# Mutations in a minibinder against C10orf53

A phenylalanine projecting from a helix marks the chosen site on the target, UPF0728 protein C10orf53. Around it lie histidine, tyrosine, a short run of small nonpolar residues and a glycine-rich loop bearing another phenylalanine. The binder is a helical protein of 82 residues. All structures are predicted, and each mutation's effect is inferred from the modelled interface rather than measured.

Target sequence: MPKNAVVILRYGPYSAAGLPVEHHTFRLQGLQAVLAIDGHEVILEKIEDWNVVELMVNEEVIFHCNIKDLEFGGDGKLDPLCEKARIAVLNAY

Starting binder sequence: SRLMRRVKEEAARLKRELLQRIEDEDIRRQIEEKYEEVVRLGPPDSYIAEALDFIRSLLRGPPKHRLRNFIEFLEFVIRESQ

A model of the two together, with the target as the first chain:
């Protein structure tokens, strides 16, 4: 299982309270934190797919979720989606 | 705009409801103070919309760590507005 992977975090715009919220990154903080704690390098890449969050390792998308399902902020340790993402990166090949 | 006025009014209303549910006096005071500062600074509308969605999420029964995350969000908005 890889440790210290380079992970491309691809993220699109989304909406809040019926308004477009461009490429805000606050909701990505927990995901970035759990990957950084495992020693991975996280590189953010803006995409235009609405609500999309994808993790890409070795040119393969290995995790996908809706950004609005991520817990707001924090270190991600208690967010089930962040844990799923962390495991997906560890299993990536 | 009328939509944005409604968003601001609803966020203020739900923030008051949230504060009533917070038992930790330090967390309650920090949220109240930081939210007031956010309003005073007048950030872009999208941050207020995000605040409303965040407050709605918190009202559904947050773990304590989500309340501290909201304080961090308000601090982030303050930094971005200066």
């Amino acid at each position: 299982m890889p440790k210290n992977a380079v992970v491309i975090l691809r993220y699109g715009p989304y909406s809040a309270a019926g308004l477009p919220v461009e490429h805000h990154t606050f909701r990505l903080q927990g995901l970035q934190a759990v990957l950084a704690i495992d020693g991975h390098e996280v590189i953010l890449e803006k995409i235009e797919d609405w609500n999309v969050v994808e993790l890409m390792v070795n040119e393969e998308v290995i995790f996908h979720c809706n950004i609005k399902d991520l817990e707001f902020g924090g270190d991600g340790k208690l967010d089930p989606l962040c844990e799923k993402a962390r495991i997906a990166v560890l299993n990536a090949y | 705009s009328r939509l944005m006025r409604r968003v601001k009014e609803e966020a203020a209303r739900l923030k008051r409801e949230l504060l009533q549910r917070i038992e930790d006096e330090d967390i309650r005071r920090q949220i109240e103070e930081k939210y007031e500062e956010v309003v005073r600074l007048g950030p872009p509308d999208s941050y207020i919309a995000e605040a409303l969605d965040f407050i709605r999420s918190l009202l559904r029964g947050p773990p304590k760590h989500r309340l501290r995350n909201f304080i961090e969000f308000l601090e982030f908005v303050i930094r971005e507005s200066q």

Every mutation is in the binder, and each variant is made from, and compared with, the best design so far.

(1) The first variant is p.Val7Ile + p.Ile27Leu + p.Phe76Tyr. Val7 touches target Ala17, Phe76 rests against target Phe26, and Ile27 has no stable target contact. Computed binding goes up, and all three mutations are carried forward. Ile7 additionally reaches target Leu19, Tyr76 stays against Phe26, and Leu27 remains outside the interface. The extra nonpolar contact or the new hydroxyl may help, but this variant cannot separate them.

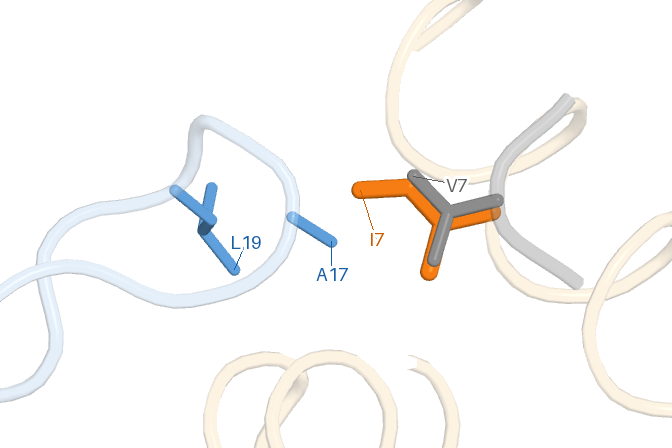
The p.Val7Ile mutation, with the old side chain gray, the new one orange, and target Ala17 and Leu19 blue. Dashes in these pictures mark polar contacts in a single prediction; only those that persist from model to model count as bonds in the text.

(2) In p.Ser46Val + p.Glu50Gln + p.Phe54Tyr, the outgoing serine touches target Val21, the glutamate hydrogen-bonds to target Tyr14 and His24, and the phenylalanine meets target Phe72. Computed binding is essentially unchanged, and the variant is not kept. Val46 only grazes the target, Gln50 bonds to Tyr14 but not His24, and Tyr54 adds a bond to the Phe72 backbone. Gains and losses may cancel.

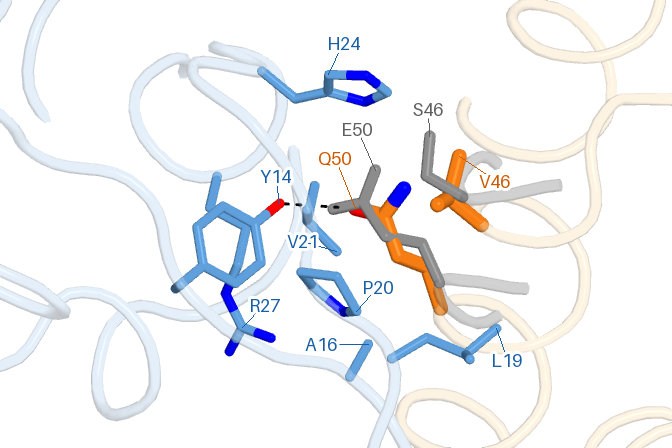
Mutations p.Glu50Gln + p.Ser46Val beside target Tyr14, Val21 and His24.

(3) Variant p.Asn69Trp replaces a helix 4 amide that hydrogen-bonds to the backbone of target Phe72. Computed binding goes down. Trp69 lies against target Gly74 without that bond, and its bulky ring is probably a poor fit so close to the loop backbone.

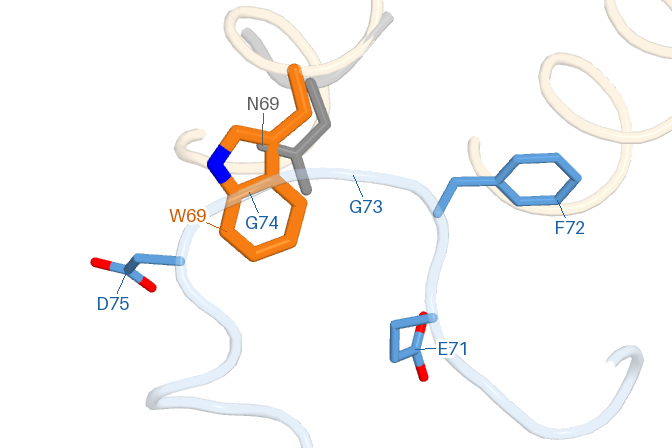
Mutation p.Asn69Trp with target residues Glu71 through Asp75.

(4) Next comes p.Ala49Phe + p.Glu50Gln + p.Asp53Ile + p.Arg66Asn. Ala49 touches target Ala16 and Leu19, Glu50 bonds to target Tyr14 and His24, Asp53 bonds to the target Ala17 backbone, and Arg66 forms a salt bridge with target Glu71. Computed binding drops sharply. The binder cannot be placed reliably, so its new contacts are unknown. Crowding at position 49 and the loss of several polar interactions are both plausible causes.

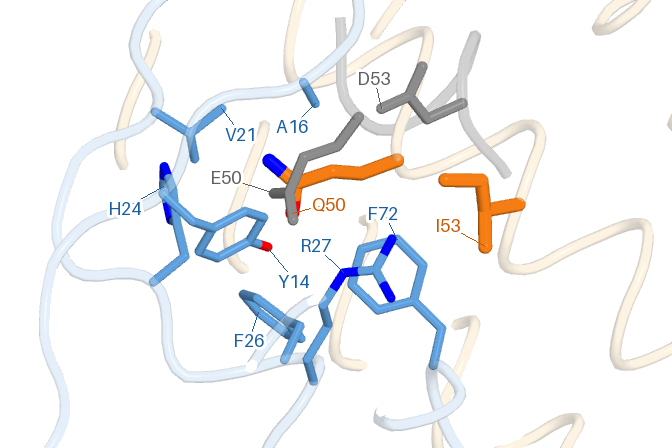
Mutations p.Glu50Gln + p.Asp53Ile near target Tyr14, Ala16 and His24.

(5) Variant p.Glu50Asn shortens and neutralizes the helix 3 glutamate, which touches target Val21 as well as bonding to Tyr14 and His24. The result is lower computed binding. Asn50 retains only Tyr14 as a partner. Since the longer, equally neutral glutamine is tolerated in variant 2, reach may matter more than charge, although the other mutations there could be compensating.

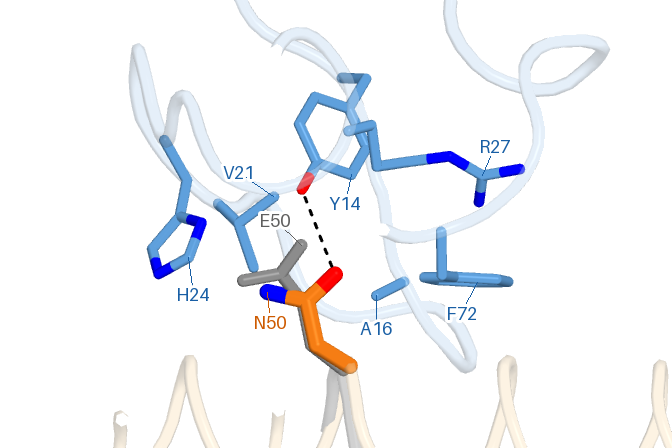
Mutation p.Glu50Asn among target Tyr14, Val21 and His24.

(6) The combination p.Ser46Phe + p.Asp53Val + p.Asn69Leu makes three polar positions hydrophobic. Ser46 touches target Val21, while Asp53 and Asn69 bond to the backbones of target Ala17 and Phe72, respectively. Computed binding holds about level, and the variant is set aside. Phe46 covers target Val21 and His24, Val53 meets target Ala16 and Ala17, and Leu69 skims the glycine-rich loop. Binder Glu50 shifts toward target Ala16 and Phe26, losing its His24 bond. New nonpolar contact may offset the missing hydrogen bonds.

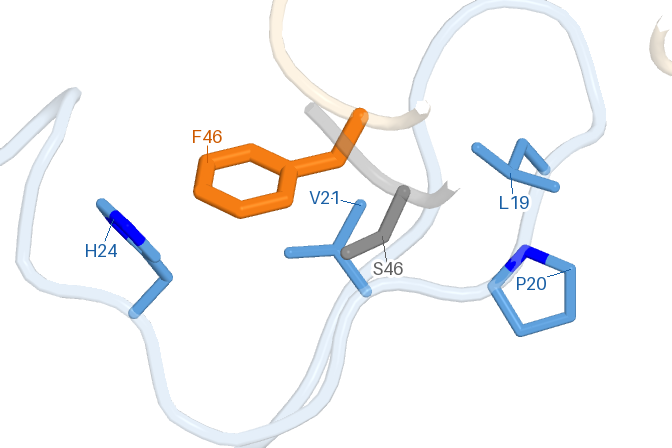
Mutation p.Ser46Phe with target Leu19, Pro20, Val21 and His24.

(7) Variant p.Lys15Tyr alters a helix 1 residue with no persistent target contact. Computed binding rises, making this the best design so far. Tyr15 makes no lasting contact either, so the interface contacts do not explain the gain. An effect on the binder's own fold is possible.

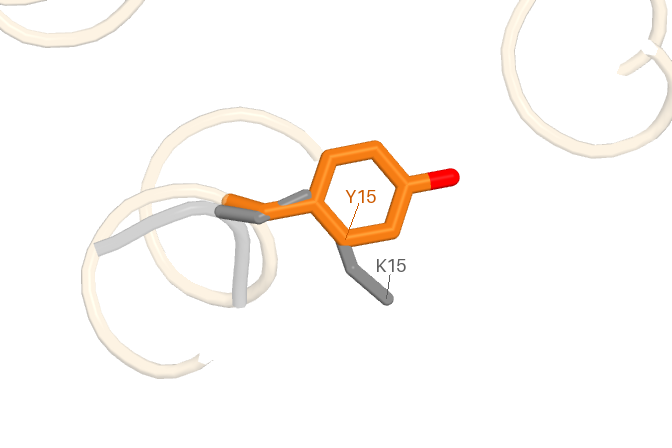
Mutation p.Lys15Tyr, with no target residue near enough to be shown.

(8) In p.Tyr47Glu + p.Glu50Arg + p.Phe54Tyr, all three positions face aromatic partners. Tyr47 lies against target His24, Glu50 bonds to target Tyr14 and His24, and Phe54 touches target Phe72. Computed binding falls steeply, and no dependable arrangement of the complex emerges. Because Tyr54 is tolerated in variant 2, suspicion falls on the lost ring at position 47, the reversed charge at 50, or both.

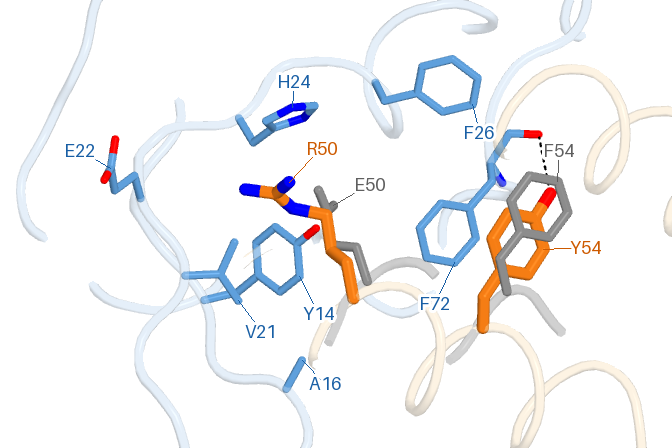
Mutations p.Glu50Arg + p.Phe54Tyr near target Tyr14, His24 and Phe72.

(9) Variant p.Ile7Val + p.Leu52Gln + p.Phe73Gln + p.Tyr76Leu involves two patches: Ile7 and Leu52 touch target Ala17, and Phe73 and Tyr76 touch target Phe26. There is a large decrease in computed binding, and the binder's position becomes uncertain. Removing both rings from Phe26 while thinning the nonpolar cover of Ala17 is a likely cause, though no single mutation can be blamed.

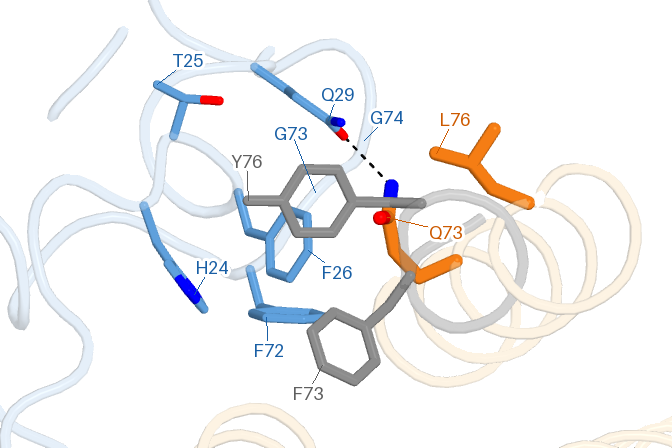
Mutations p.Phe73Gln + p.Tyr76Leu around target Thr25, Phe26 and Gln29.

(10) With p.Ala49Trp + p.His65Trp + p.Tyr76Met, the replaced alanine touches target Ala16 and Leu19, the histidine target Leu78, and the tyrosine target Phe26. Computed binding goes far down. The new residues keep those partners, Trp65 adds target Glu71, and binder Ile7 moves from target Ala17 to Leu19. These contacts do not explain so large a loss. As in variant 4, a bulky residue at position 49 may hinder close approach, and losing the ring at 76 may add to the cost.

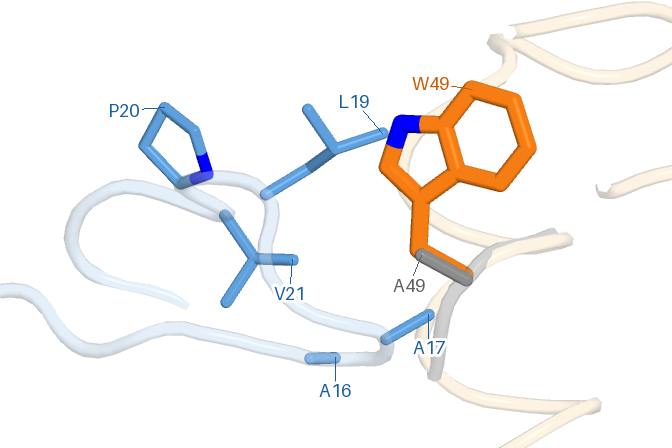
Mutation p.Ala49Trp beside target Ala16, Ala17 and Leu19.

(11) Variant p.Tyr76Phe removes only the hydroxyl from a ring that rests on target Phe26, restoring the starting residue. Computed binding declines. Phe76 still meets Phe26, but binder Glu72 no longer does. The comparison favors tyrosine and suggests that it contributes to the gain in variant 1, perhaps because its hydroxyl helps position this part of helix 4.

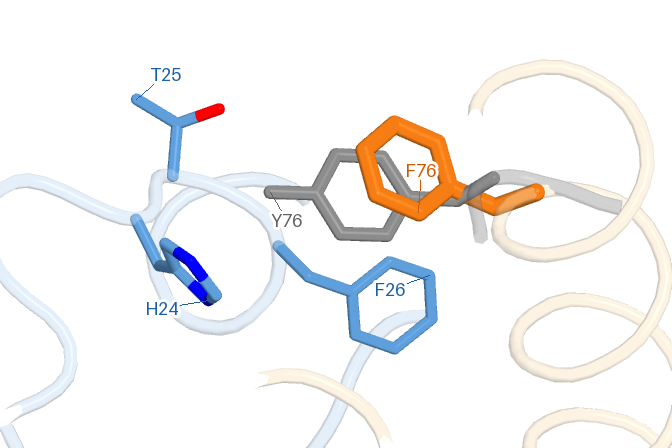
Mutation p.Tyr76Phe with target His24, Thr25 and Phe26.

(12) The next variant is p.Leu52Ile + p.Asp53Ile + p.Arg66Tyr + p.Phe73Ile. Leu52 touches target Ala17, Asp53 bonds to that residue's backbone, Arg66 pairs with target Glu71, and Phe73 meets target Phe26. Computed binding is much lower, and the modelled placement is too uncertain to yield contacts. Two adjacent β-branched residues may strain helix 3, on top of the lost polar and aromatic interactions.

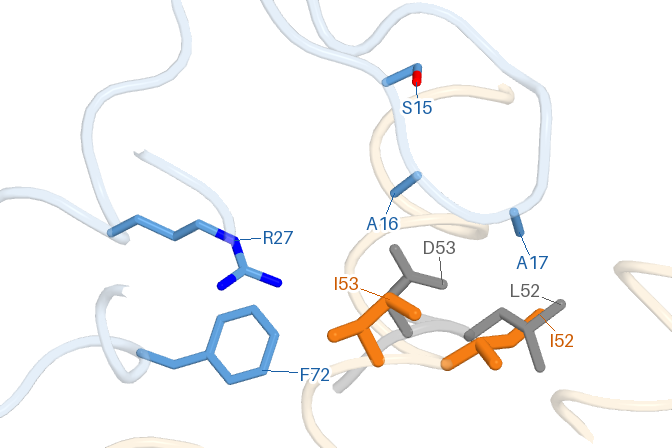
Mutations p.Asp53Ile + p.Leu52Ile near target Ala16, Ala17 and Arg27.

(13) In p.Leu3Arg + p.Met4Ile + p.Arg28Lys + p.Ser46Gly, the original Leu3 brushes target Ala17 through Leu19, Met4 touches target Leu19, and Arg28 has no regular partner. Ser46 touches target Val21 and bonds to His24. Computed binding goes up, and all four mutations are retained. Arg3 hydrogen-bonds to the backbone of target Gly18, Gly46 makes only glancing contact, and neither Ile4 nor Lys28 consistently reaches the target. The new bond may be responsible, or glycine may let helix 3 settle closer, but neither is tested alone.

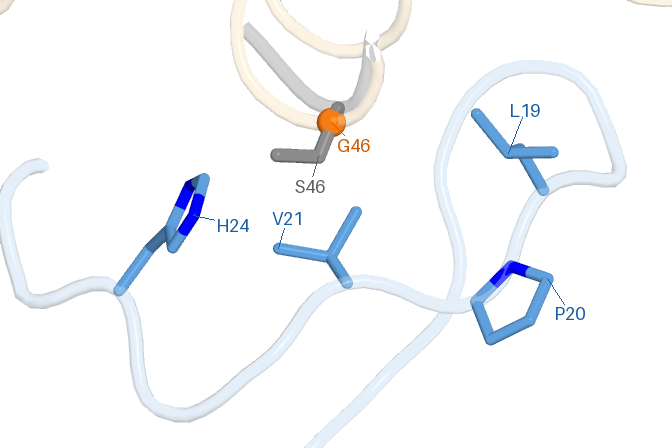
Mutation p.Ser46Gly opposite target Leu19, Pro20, Val21 and His24.

(14) Variant p.Ile7Trp + p.Phe54Ile + p.Arg56Ile + p.Tyr76Ile spans three helices. Ile7 and Arg56 graze target Ala17, Phe54 touches target Phe26 and Phe72, and Tyr76 now bonds to the target Thr25 backbone while resting on Phe26. Computed binding decreases. Trp7 lies against target Ala17 and Leu19, and Ile56 has no stable contact. Ile54 and Ile76 keep their phenylalanine partners, but the Thr25 bond is gone. Binder Asp53 trades its Ala17 backbone bond for a salt bridge with target Arg27. The lost rings and backbone bonds plausibly outweigh the new contacts.

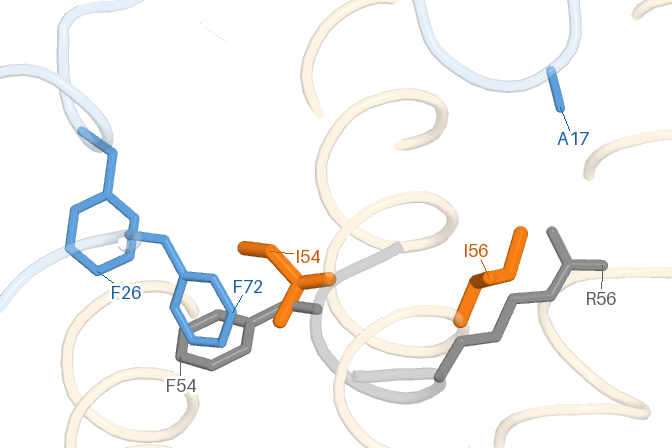
Mutations p.Phe54Ile + p.Arg56Ile with target Ala17, Phe26 and Phe72.

(15) The set p.Ala49Ser + p.Asp53Trp + p.Glu72Phe replaces the alanine against target Ala16 and Leu19, the aspartate bonded to target Ala17, and a glutamate that touches target Phe26 and bonds to Gln29. A steep fall in computed binding follows, with no trustworthy docking of the binder. Tryptophan may be too large for position 53, where the compact valine is tolerated in variant 6, although either other mutation could contribute.

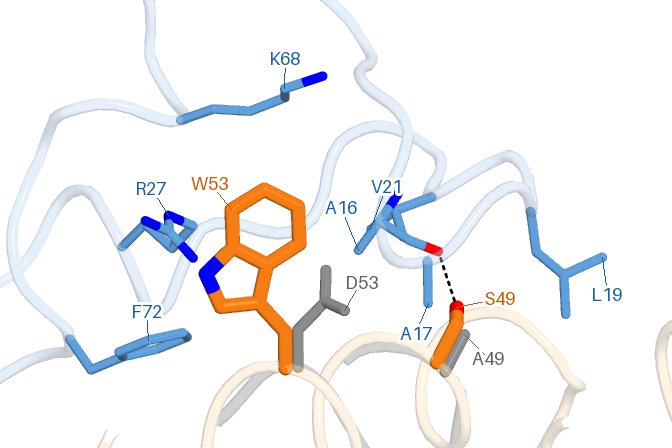
Mutations p.Asp53Trp + p.Ala49Ser near target Ala16, Ala17, Leu19 and Arg27.

(16) In p.Tyr47Thr + p.Phe54Met + p.His65Met + p.Glu72Gln, the original Tyr47 touches target His24, Phe54 target Phe26 and Phe72, and His65 target Leu78, while Glu72 bonds to target Gln29. Computed binding goes down by a wide margin. Thr47 scarcely reaches His24, both methionines keep the existing partners, and Gln72 bonds to the target Gly74 backbone instead. Binder Glu50 gains a salt bridge with target Arg27 but no longer lies against His24, and binder Leu52 leaves target Ala17. Uncovering His24 is a possible cause, consistent with variant 8.

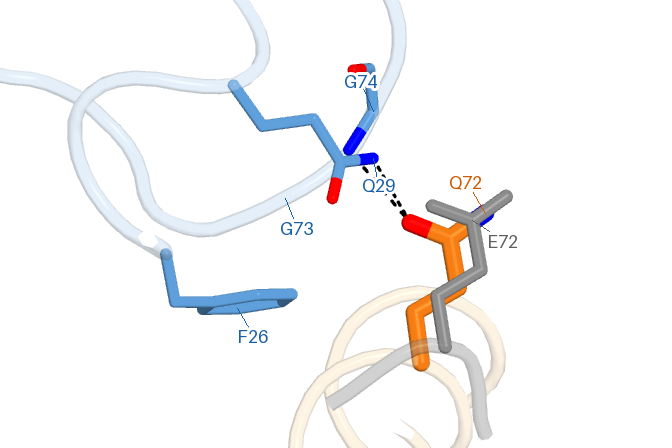
Mutation p.Glu72Gln among target Phe26, Gln29, Gly73 and Gly74.

(17) Variant p.Asp53Glu lengthens the acid that touches target Ala16 and Ala17 and bonds to the Ala17 backbone. Computed binding stays about the same, and the mutation is not adopted. Glu53 preserves those contacts and adds a salt bridge with target Arg27. The cost of desolvating the charges and ordering a longer side chain may cancel the benefit.

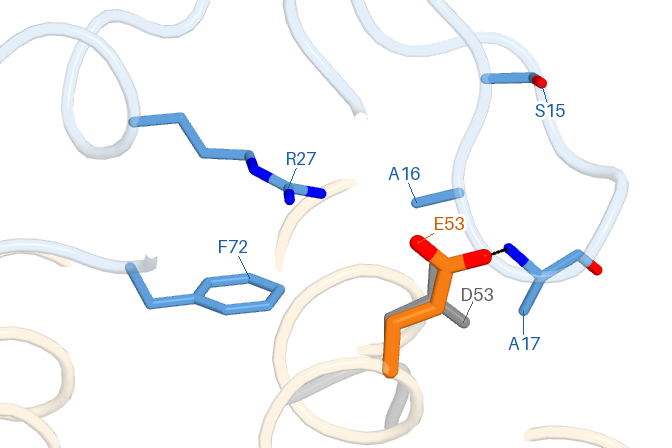
Mutation p.Asp53Glu beside target Ala16, Ala17 and Arg27.

The best design overall is variant 13, which also carries the mutations of variants 1 and 7. Its computed binding is far above that of the starting binder, and its interface is predicted with confidence.

Final binder sequence: SRRIRRIKEEAARLYRELLQRIEDEDLKRQIEEKYEEVVRLGPPDGYIAEALDFIRSLLRGPPKHRLRNFIEFLEYVIRESQ

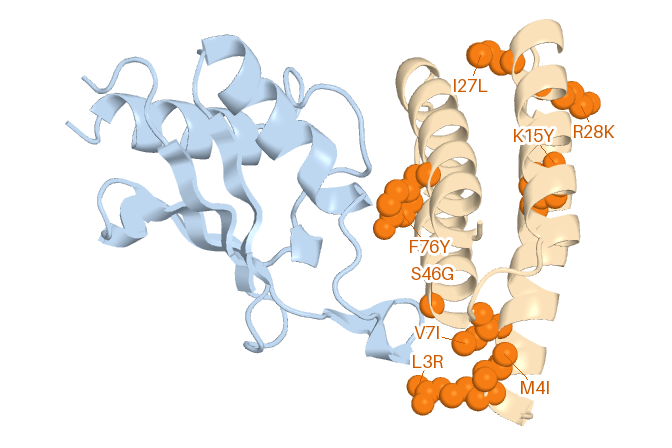
The final complex, with the target pale blue, the binder pale orange, and side chains that differ from the start as orange spheres.

The predictions favor a binder whose helices 3 and 4 meet the target's rings with rings of their own: Tyr47 against target His24, Phe54 against target Phe26 and Phe72, and Phe73 and Tyr76 around Phe26. The clearest preference is for tyrosine over phenylalanine at position 76, where the hydroxyl can reach the target Thr25 backbone. Support for the other rings comes only from combined mutations.

Among polar binder residues, the predictions favor the reach of Glu50 toward target Tyr14 and His24, either aspartate or glutamate at 53 for the target Ala17 backbone, and the compact Asn69 for the target Phe72 backbone. Arg3 and Glu72 add bonds to target Gly18 and Gln29, though their separate value is untested. The target's Ala16 to Leu19 stretch appears to suit a small Ala49 beside a nonpolar Leu52, whereas binder position 46 accepts varied side chains.

The modelled results argue against shortening residue 50 or placing tryptophan at 69 and, less directly, against large rings at 49 or 53, a positive charge at 50, and removal of the aromatic contacts. An added contact or salt bridge does not by itself ensure higher computed binding.